# Fitting a minibinder to a bacterial EthD domain

The surface we are covering belongs to a bacterial EthD domain-containing protein. It is mostly helical, with a loop at one edge, and it mixes exposed hydrophobic side chains with charged ones. A 91-residue minibinder lays two helices across it.

Here is the target: MFTMMTVIRKKPEITTEDFRRFMEFDYGPTYVGLPETREYIQHYLSDVMTDGAELPIDAIVKISFDSKEEMMKALQADSYKKAAKMREEFMRETSVGIHSAVVDKTLRLV

And here is the starting binder: SSDERTLELLEKILRYLRFAEREFREEASGSGAPELARYTLRGAERLKEFLVAAVERSNPDSEVGRRVMRELTAEAERVVARIRRLAEEIQ

The two are predicted to dock like this:
Amino acid sequence: MFTMMTVIRKKPEITTEDFRRFMEFDYGPTYVGLPETREYIQHYLSDVMTDGAELPIDAIVKISFDSKEEMMKALQADSYKKAAKMREEFMRETSVGIHSAVVDKTLRLV
Amino acid sequence: SSDERTLELLEKILRYLRFAEREFREEASGSGAPELARYTLRGAERLKEFLVAAVERSNPDSEVGRRVMRELTAEAERVVARIRRLAEEIQ
């Protein structure tokens, strides 16, 4: 299993409601429709930062594939390329707008 | 198997399309309905394209498998058509 986590920050001019509707009904289908996708989970966040506030995080998404090779195959699909273009409309393009990381280890302690 | 993986994809797409239709019907008369309609229709059409492509690439081993794929495809097409009609009524 090859798993990635992605932090997403919306553009400030987009309302939280519009962002969540876009993510759920327009953007999400791109990943649901990929044959290689084994798991796709979107977490919508309300940021309640108190001190030294950084930009709020609007969503964290988890996506899983059988392997890195399957992920690389999925990224060449036209549907993934369409998702990349959709990101430009709704998500910050700054160095902190979208950040993806590989999950090296998952521990369930309870 | 290729057939099993294709059937899993078709069932996943159909489950999502039914969810999307239900949510859209519930919010169709509310504020933001035109934007929701645009998002929902675009996503549903994309999933239909995925489904058609997957069926075209599949080579089912059995008559039962071929029949199931046709039935799931027809059902998905009906859900997308209902979403489109709802979206047109709001436009």

Every structure and outcome we discuss is computed, and none is measured. Each mutant is built on the working design, the best so far, and compared with it.

## 1. G43S

We begin in the binder's second helix, where G43 only grazes the target's F25, D26 and P29. With serine here, the mutant ranks lower. S43 hydrogen-bonds to the target's F25 backbone and touches P29, but the binder's K12, Y39 and R42 each lose a contact. Even a small side chain may shift how the helices sit.

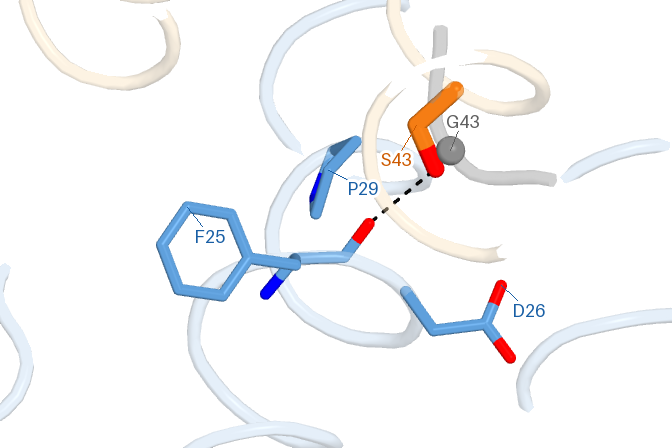
G43S beside the target's F25, D26 and P29, with the old side chain gray, the new one orange and target residues blue. Here and below, any dashes link polar atoms that lie close in one sampled model; a bond that most other predictions lack is treated as absent in the text.

## 2. L47Y

One turn along, the binder's L47 rests on the target's P29 and V32. Swapping in tyrosine gives a large predicted loss, and no reliable placement of the binder. A long ring with a polar tip probably overfills this hydrophobic spot.

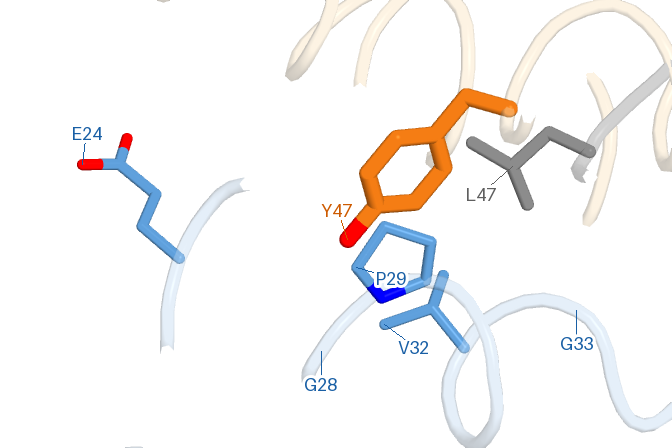
L47Y near the target's P29, V32 and G33.

## 3. K12D

In the binder's first helix, K12 lies against the target's V32 and hydrogen-bonds to the backbone of V32 and T37. The aspartate mutant ranks far lower, with an uncertain pose. Backbone carbonyls need a hydrogen-bond donor, and a short, negative side chain presumably cannot serve them.

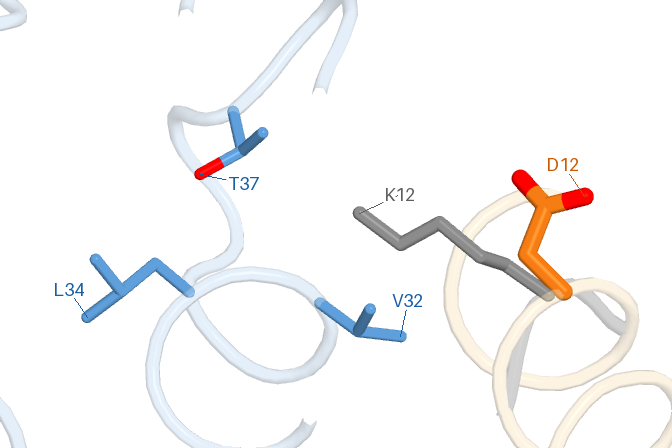
K12D, overlaid on the working design's pose, with the target's V32, L34 and T37.

## 4. Y16I and R42L

Now two swaps together. The binder's Y16 covers the target's P29 and V32 and hydrogen-bonds to the E24 backbone, while its R42 makes a salt bridge with the target's D26. The pair is predicted to be very harmful, leaving no dependable pose. Both replacements give up polar groups, but we cannot divide the blame.

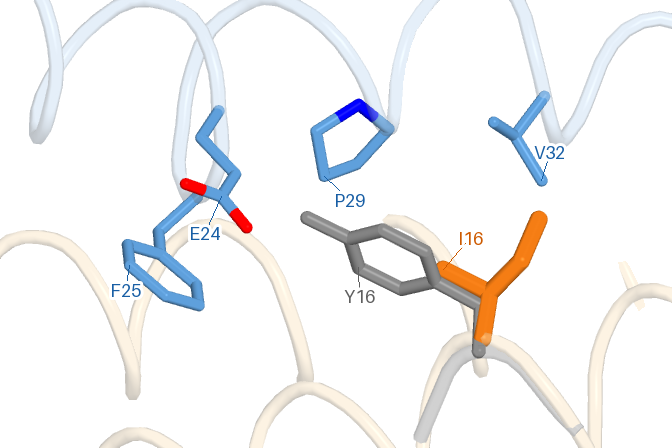
Y16I, overlaid on the working design's pose, with the target's E24, F25, P29 and V32.

## 5. Y39W

The binder's Y39 nestles among the target's R21, F22, D26 and F90. Tryptophan keeps the position aromatic. The result is a large predicted loss, and the complex cannot be modelled with confidence. The double ring may be too wide, and it lacks tyrosine's hydroxyl.

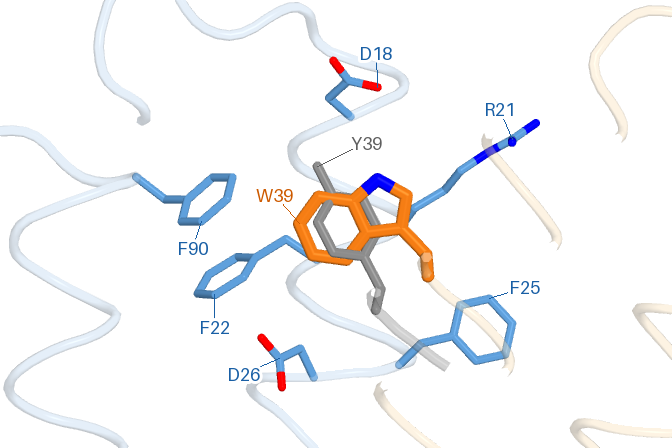
Y39W among the target's D18, R21, F22, F25, D26 and F90.

## 6. K12A

Back to the binder's K12 and its hydrogen bonds to the target's V32 and T37, this time with alanine. This mutant ranks far lower and has no trustworthy pose. Alanine is neutral, so repulsion alone is unlikely to explain the aspartate result. Lysine's reach and amino group seem to matter.

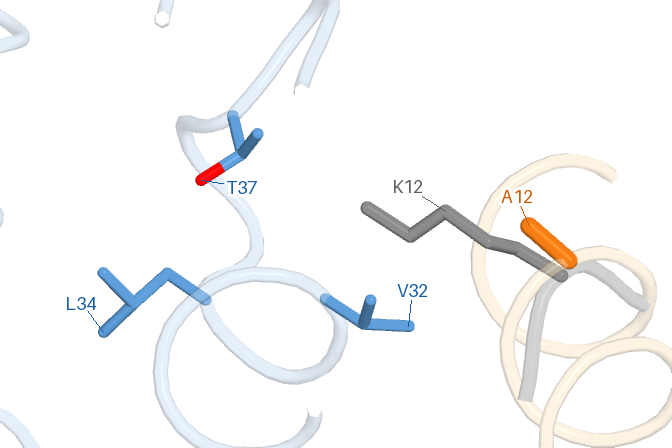
K12A, overlaid on the working design's pose, with the target's V32, L34 and T37.

## 7. Y16W

Here the binder's Y16, which touches the target's P29, V32 and E24 backbone, changes alone. Tryptophan is predicted to be very harmful, and the binder's position becomes uncertain. Aromatic character is apparently not enough: tyrosine's shape and hydroxyl placement likely count too.

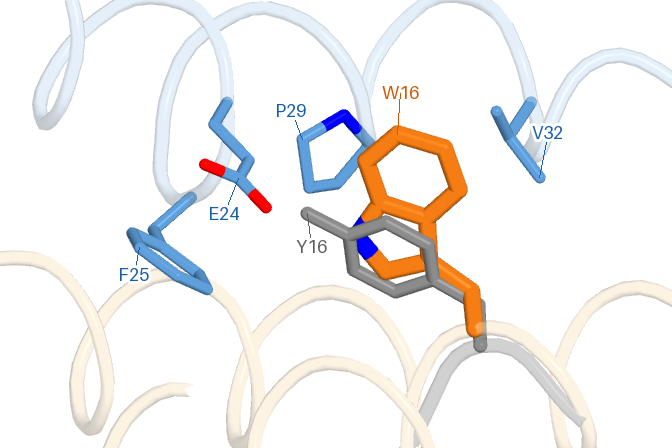
Y16W with the target's E24, F25, P29 and V32.

## 8. R46H

The binder's R46 engages the target's D26 through a salt bridge and a backbone hydrogen bond, and leans on T30 and M86. Histidine brings a large predicted gain, and this becomes the working design. H46 sits against the target's P29, T30 and S79, hydrogen-bonding to S79. A compact polar ring may fit here better than a long, flexible chain, even at the cost of a salt bridge.

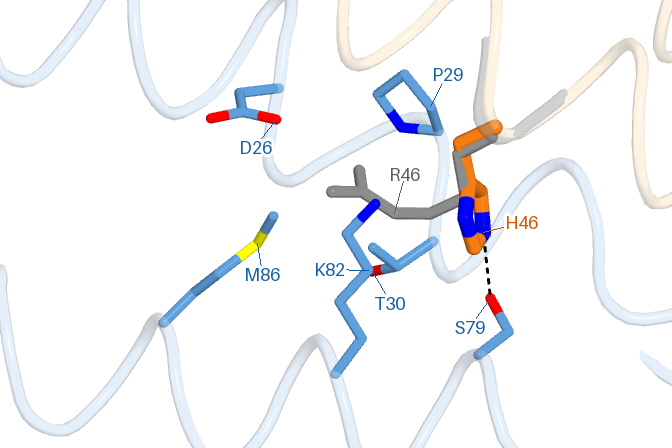
R46H with the target's D26, P29, T30, S79, K82 and M86.

## 9. L36Y and G43Y

Next, two tyrosines enter the binder's second helix. One replaces L36, which touches the target's R21 and F25, and the other replaces G43, which skims F25, D26 and P29. The mutant ranks far lower, with no convincing pose. Crowding at position 43 is plausible given the serine result, but either swap could be responsible.

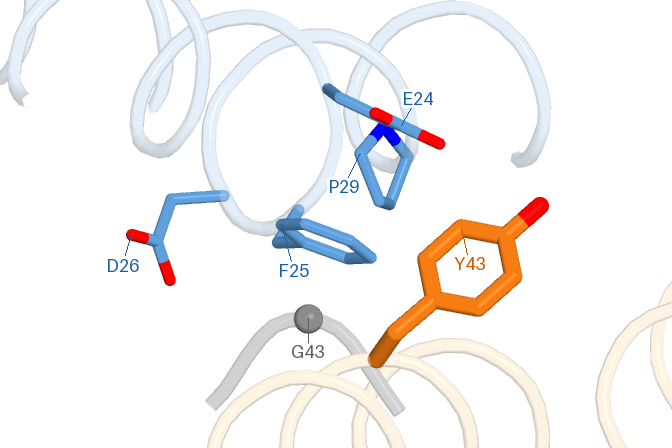
G43Y with the target's E24, F25, D26 and P29.

## 10. G43S

We revisit serine at the binder's G43, close to the target's F25, D26 and P29, now with H46 present. The predicted loss is large this time, and no reliable pose emerges. Glycine's value probably lies in taking up no room, which lets the helices approach closely.

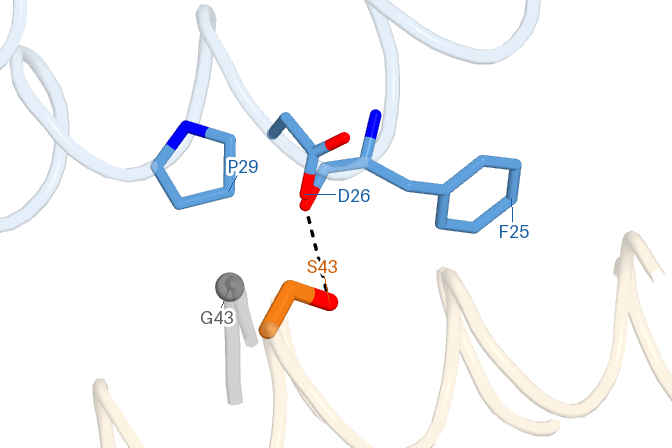
G43S with the target's F25, D26 and P29.

## 11. I13L and E23S

Both swaps fall in the binder's first helix, where I13 brushes the target's V32 and E23 lies on its F25. Together they rank lower. L13 now meets V32 properly, and S23 still touches F25. However, the binder's K12 loses its hold on V32, and its R5 loses a salt bridge to the target's E70. Those losses may outweigh the new packing, though neither swap is tested alone.

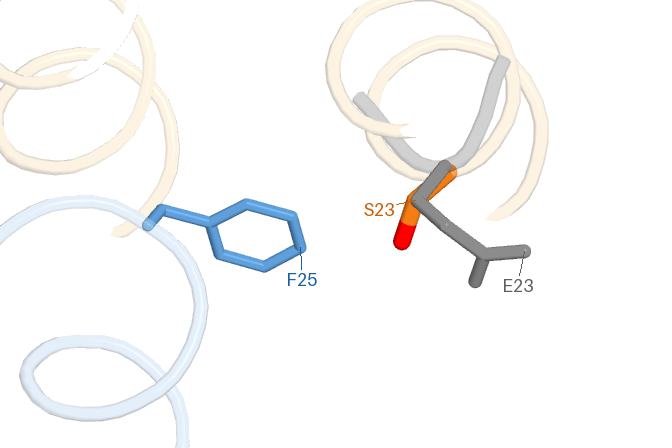
E23S beside the target's F25.

## 12. L47V

This time the binder's L47, on the target's P29 and V32, shrinks to valine. The swap is predicted to be harmful. V47 keeps P29 but no longer reaches V32. With tyrosine apparently too big and valine too short, leucine looks well sized.

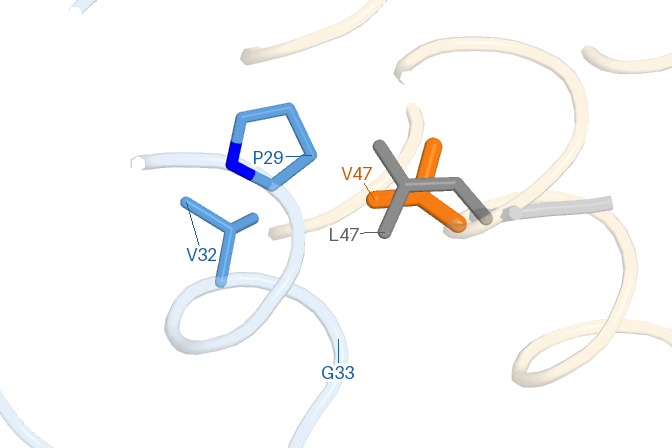
L47V with the target's P29, V32 and G33.

## 13. E27R and R42H

Two of the binder's salt bridges are in play: E27 with the target's R21, and R42 with the target's D26. The double swap yields a predicted gain, so both changes join H46 in the working design. R27 pairs with the target's E24 and lies on F25, despite the like charge of R21 nearby. H42 touches and hydrogen-bonds to D26, and the binder's Y39 also picks up F25. Better coverage of F25 may be the reason, but we cannot credit either swap separately.

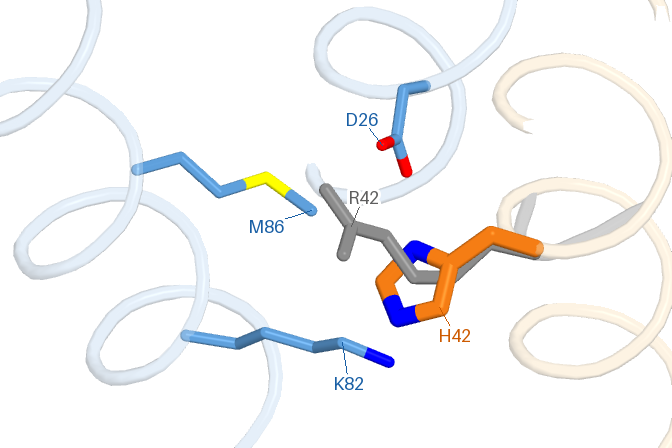
R42H with the target's D26, K82 and M86.

## 14. L9V

Near the start of the binder, L9 touches the target's G33 and P35. Valine is predicted to be harmless, ranking about level, and we keep leucine. V9 retains P35 and lets go of G33, while a few contacts trade places elsewhere. This edge of the interface seems to accept a smaller hydrophobic residue.

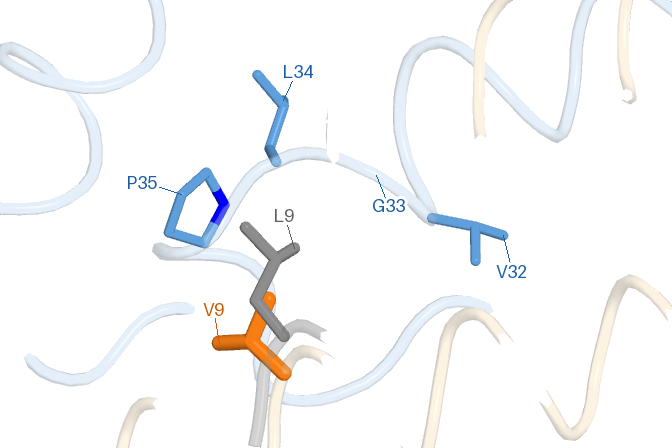
L9V with the target's V32, G33, L34 and P35.

## 15. Y39L

In the working design, the binder's Y39 hydrogen-bonds to the target's D18 and also touches R21, F22, F25, D26 and F90. Leucine produces a large predicted loss. L39 reaches only R21 and D26, giving up the hydrogen bond and the phenylalanines. Taken with the tryptophan mutant, this suggests a pocket suited to a single ring with a hydroxyl tip.

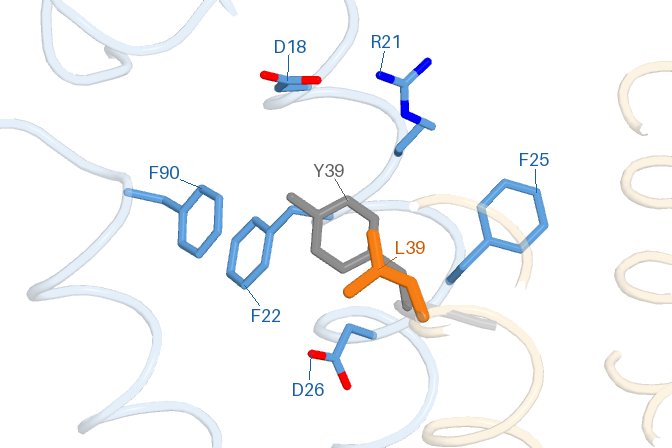
Y39L among the target's D18, R21, F22, F25, D26 and F90.

## 16. H42S

The binder's H42 rests against the target's D26 and hydrogen-bonds to it. With serine, the ranking is essentially unchanged, and histidine stays. S42 keeps the hydrogen bond without the packing, so the ring appears dispensable.

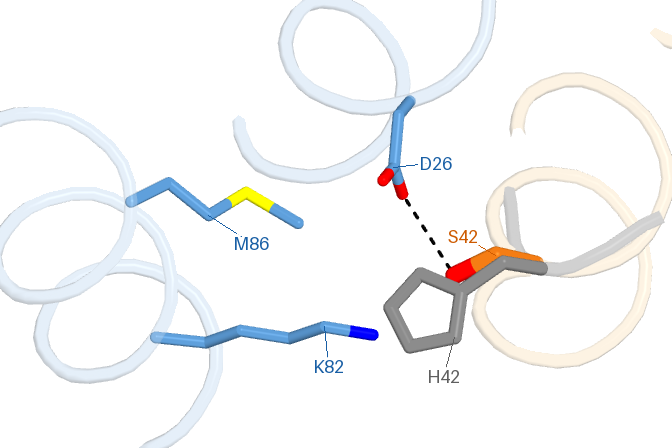
H42S with the target's D26, K82 and M86.

## 17. I13W and F19I

The binder's I13 makes only glancing contact with the target's V32, as its F19 does with the target's F25. One grows to tryptophan while the other shrinks to isoleucine. This mutant ranks far lower, and its pose is unresolved. Such light contacts do not explain the loss; crowding or disturbed packing within the binder is possible.

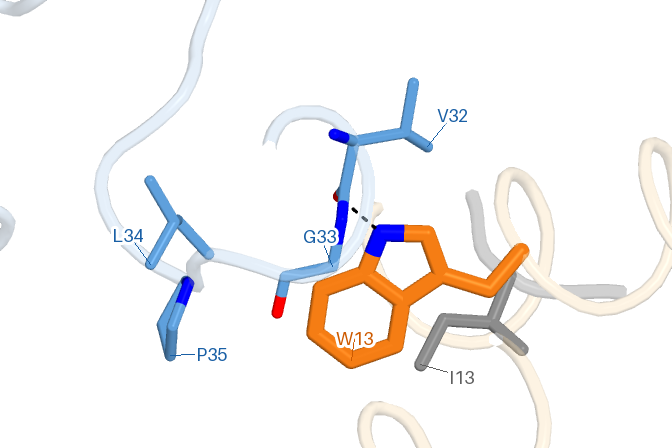
I13W with the target's V32, G33, L34 and P35.

## What this target wants

The best design comes from mutant 13. It carries E27R, R42H and R46H, has a confidently predicted interface, and ranks far higher than the start.

Its sequence is: SSDERTLELLEKILRYLRFAEREFRERASGSGAPELARYTLHGAEHLKEFLVAAVERSNPDSEVGRRVMRELTAEAERVVARIRRLAEEIQ

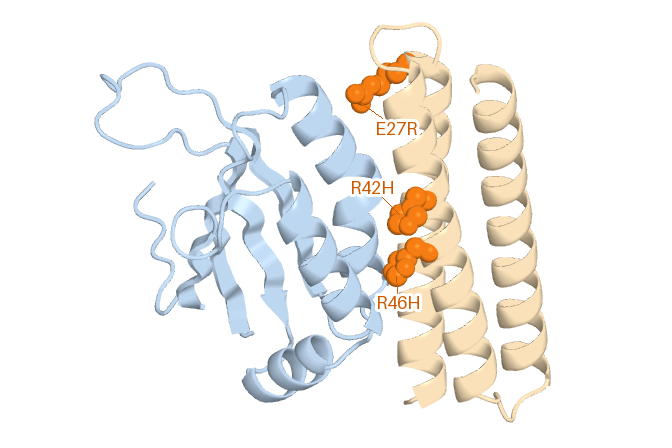
The final complex, with the target pale blue, the binder pale orange and side chains that differ from the start as orange spheres.

The predictions favor a close fit over the target's F25, P29 and V32, held by well-placed hydrogen bonds. On the binder's first helix, that means lysine at 12 to reach the backbone of the target's V32, L34 and T37, and tyrosine at 16 to cover P29 and V32. On the second, it means tyrosine at 39 for the pocket by the target's D18, F22 and F90, glycine at 43 for clearance, and leucine at 47. Histidine at 46, hydrogen-bonded to the target's S79 and K82 in the final model, gives the clearest predicted gain.

The binder has more freedom at 9, where leucine or valine serves, and at 42, where histidine or serine can hydrogen-bond to the target's D26. Arginine at 27 is favored as part of a pair with H42.

The predictions argue against shortening the binder's K12, putting tryptophan at 16 or 39, trimming Y39 to leucine, resizing L47, or adding a side chain at 43. Nor do they require keeping every salt bridge: on this surface, shape and hydrogen-bond placement appear to matter more.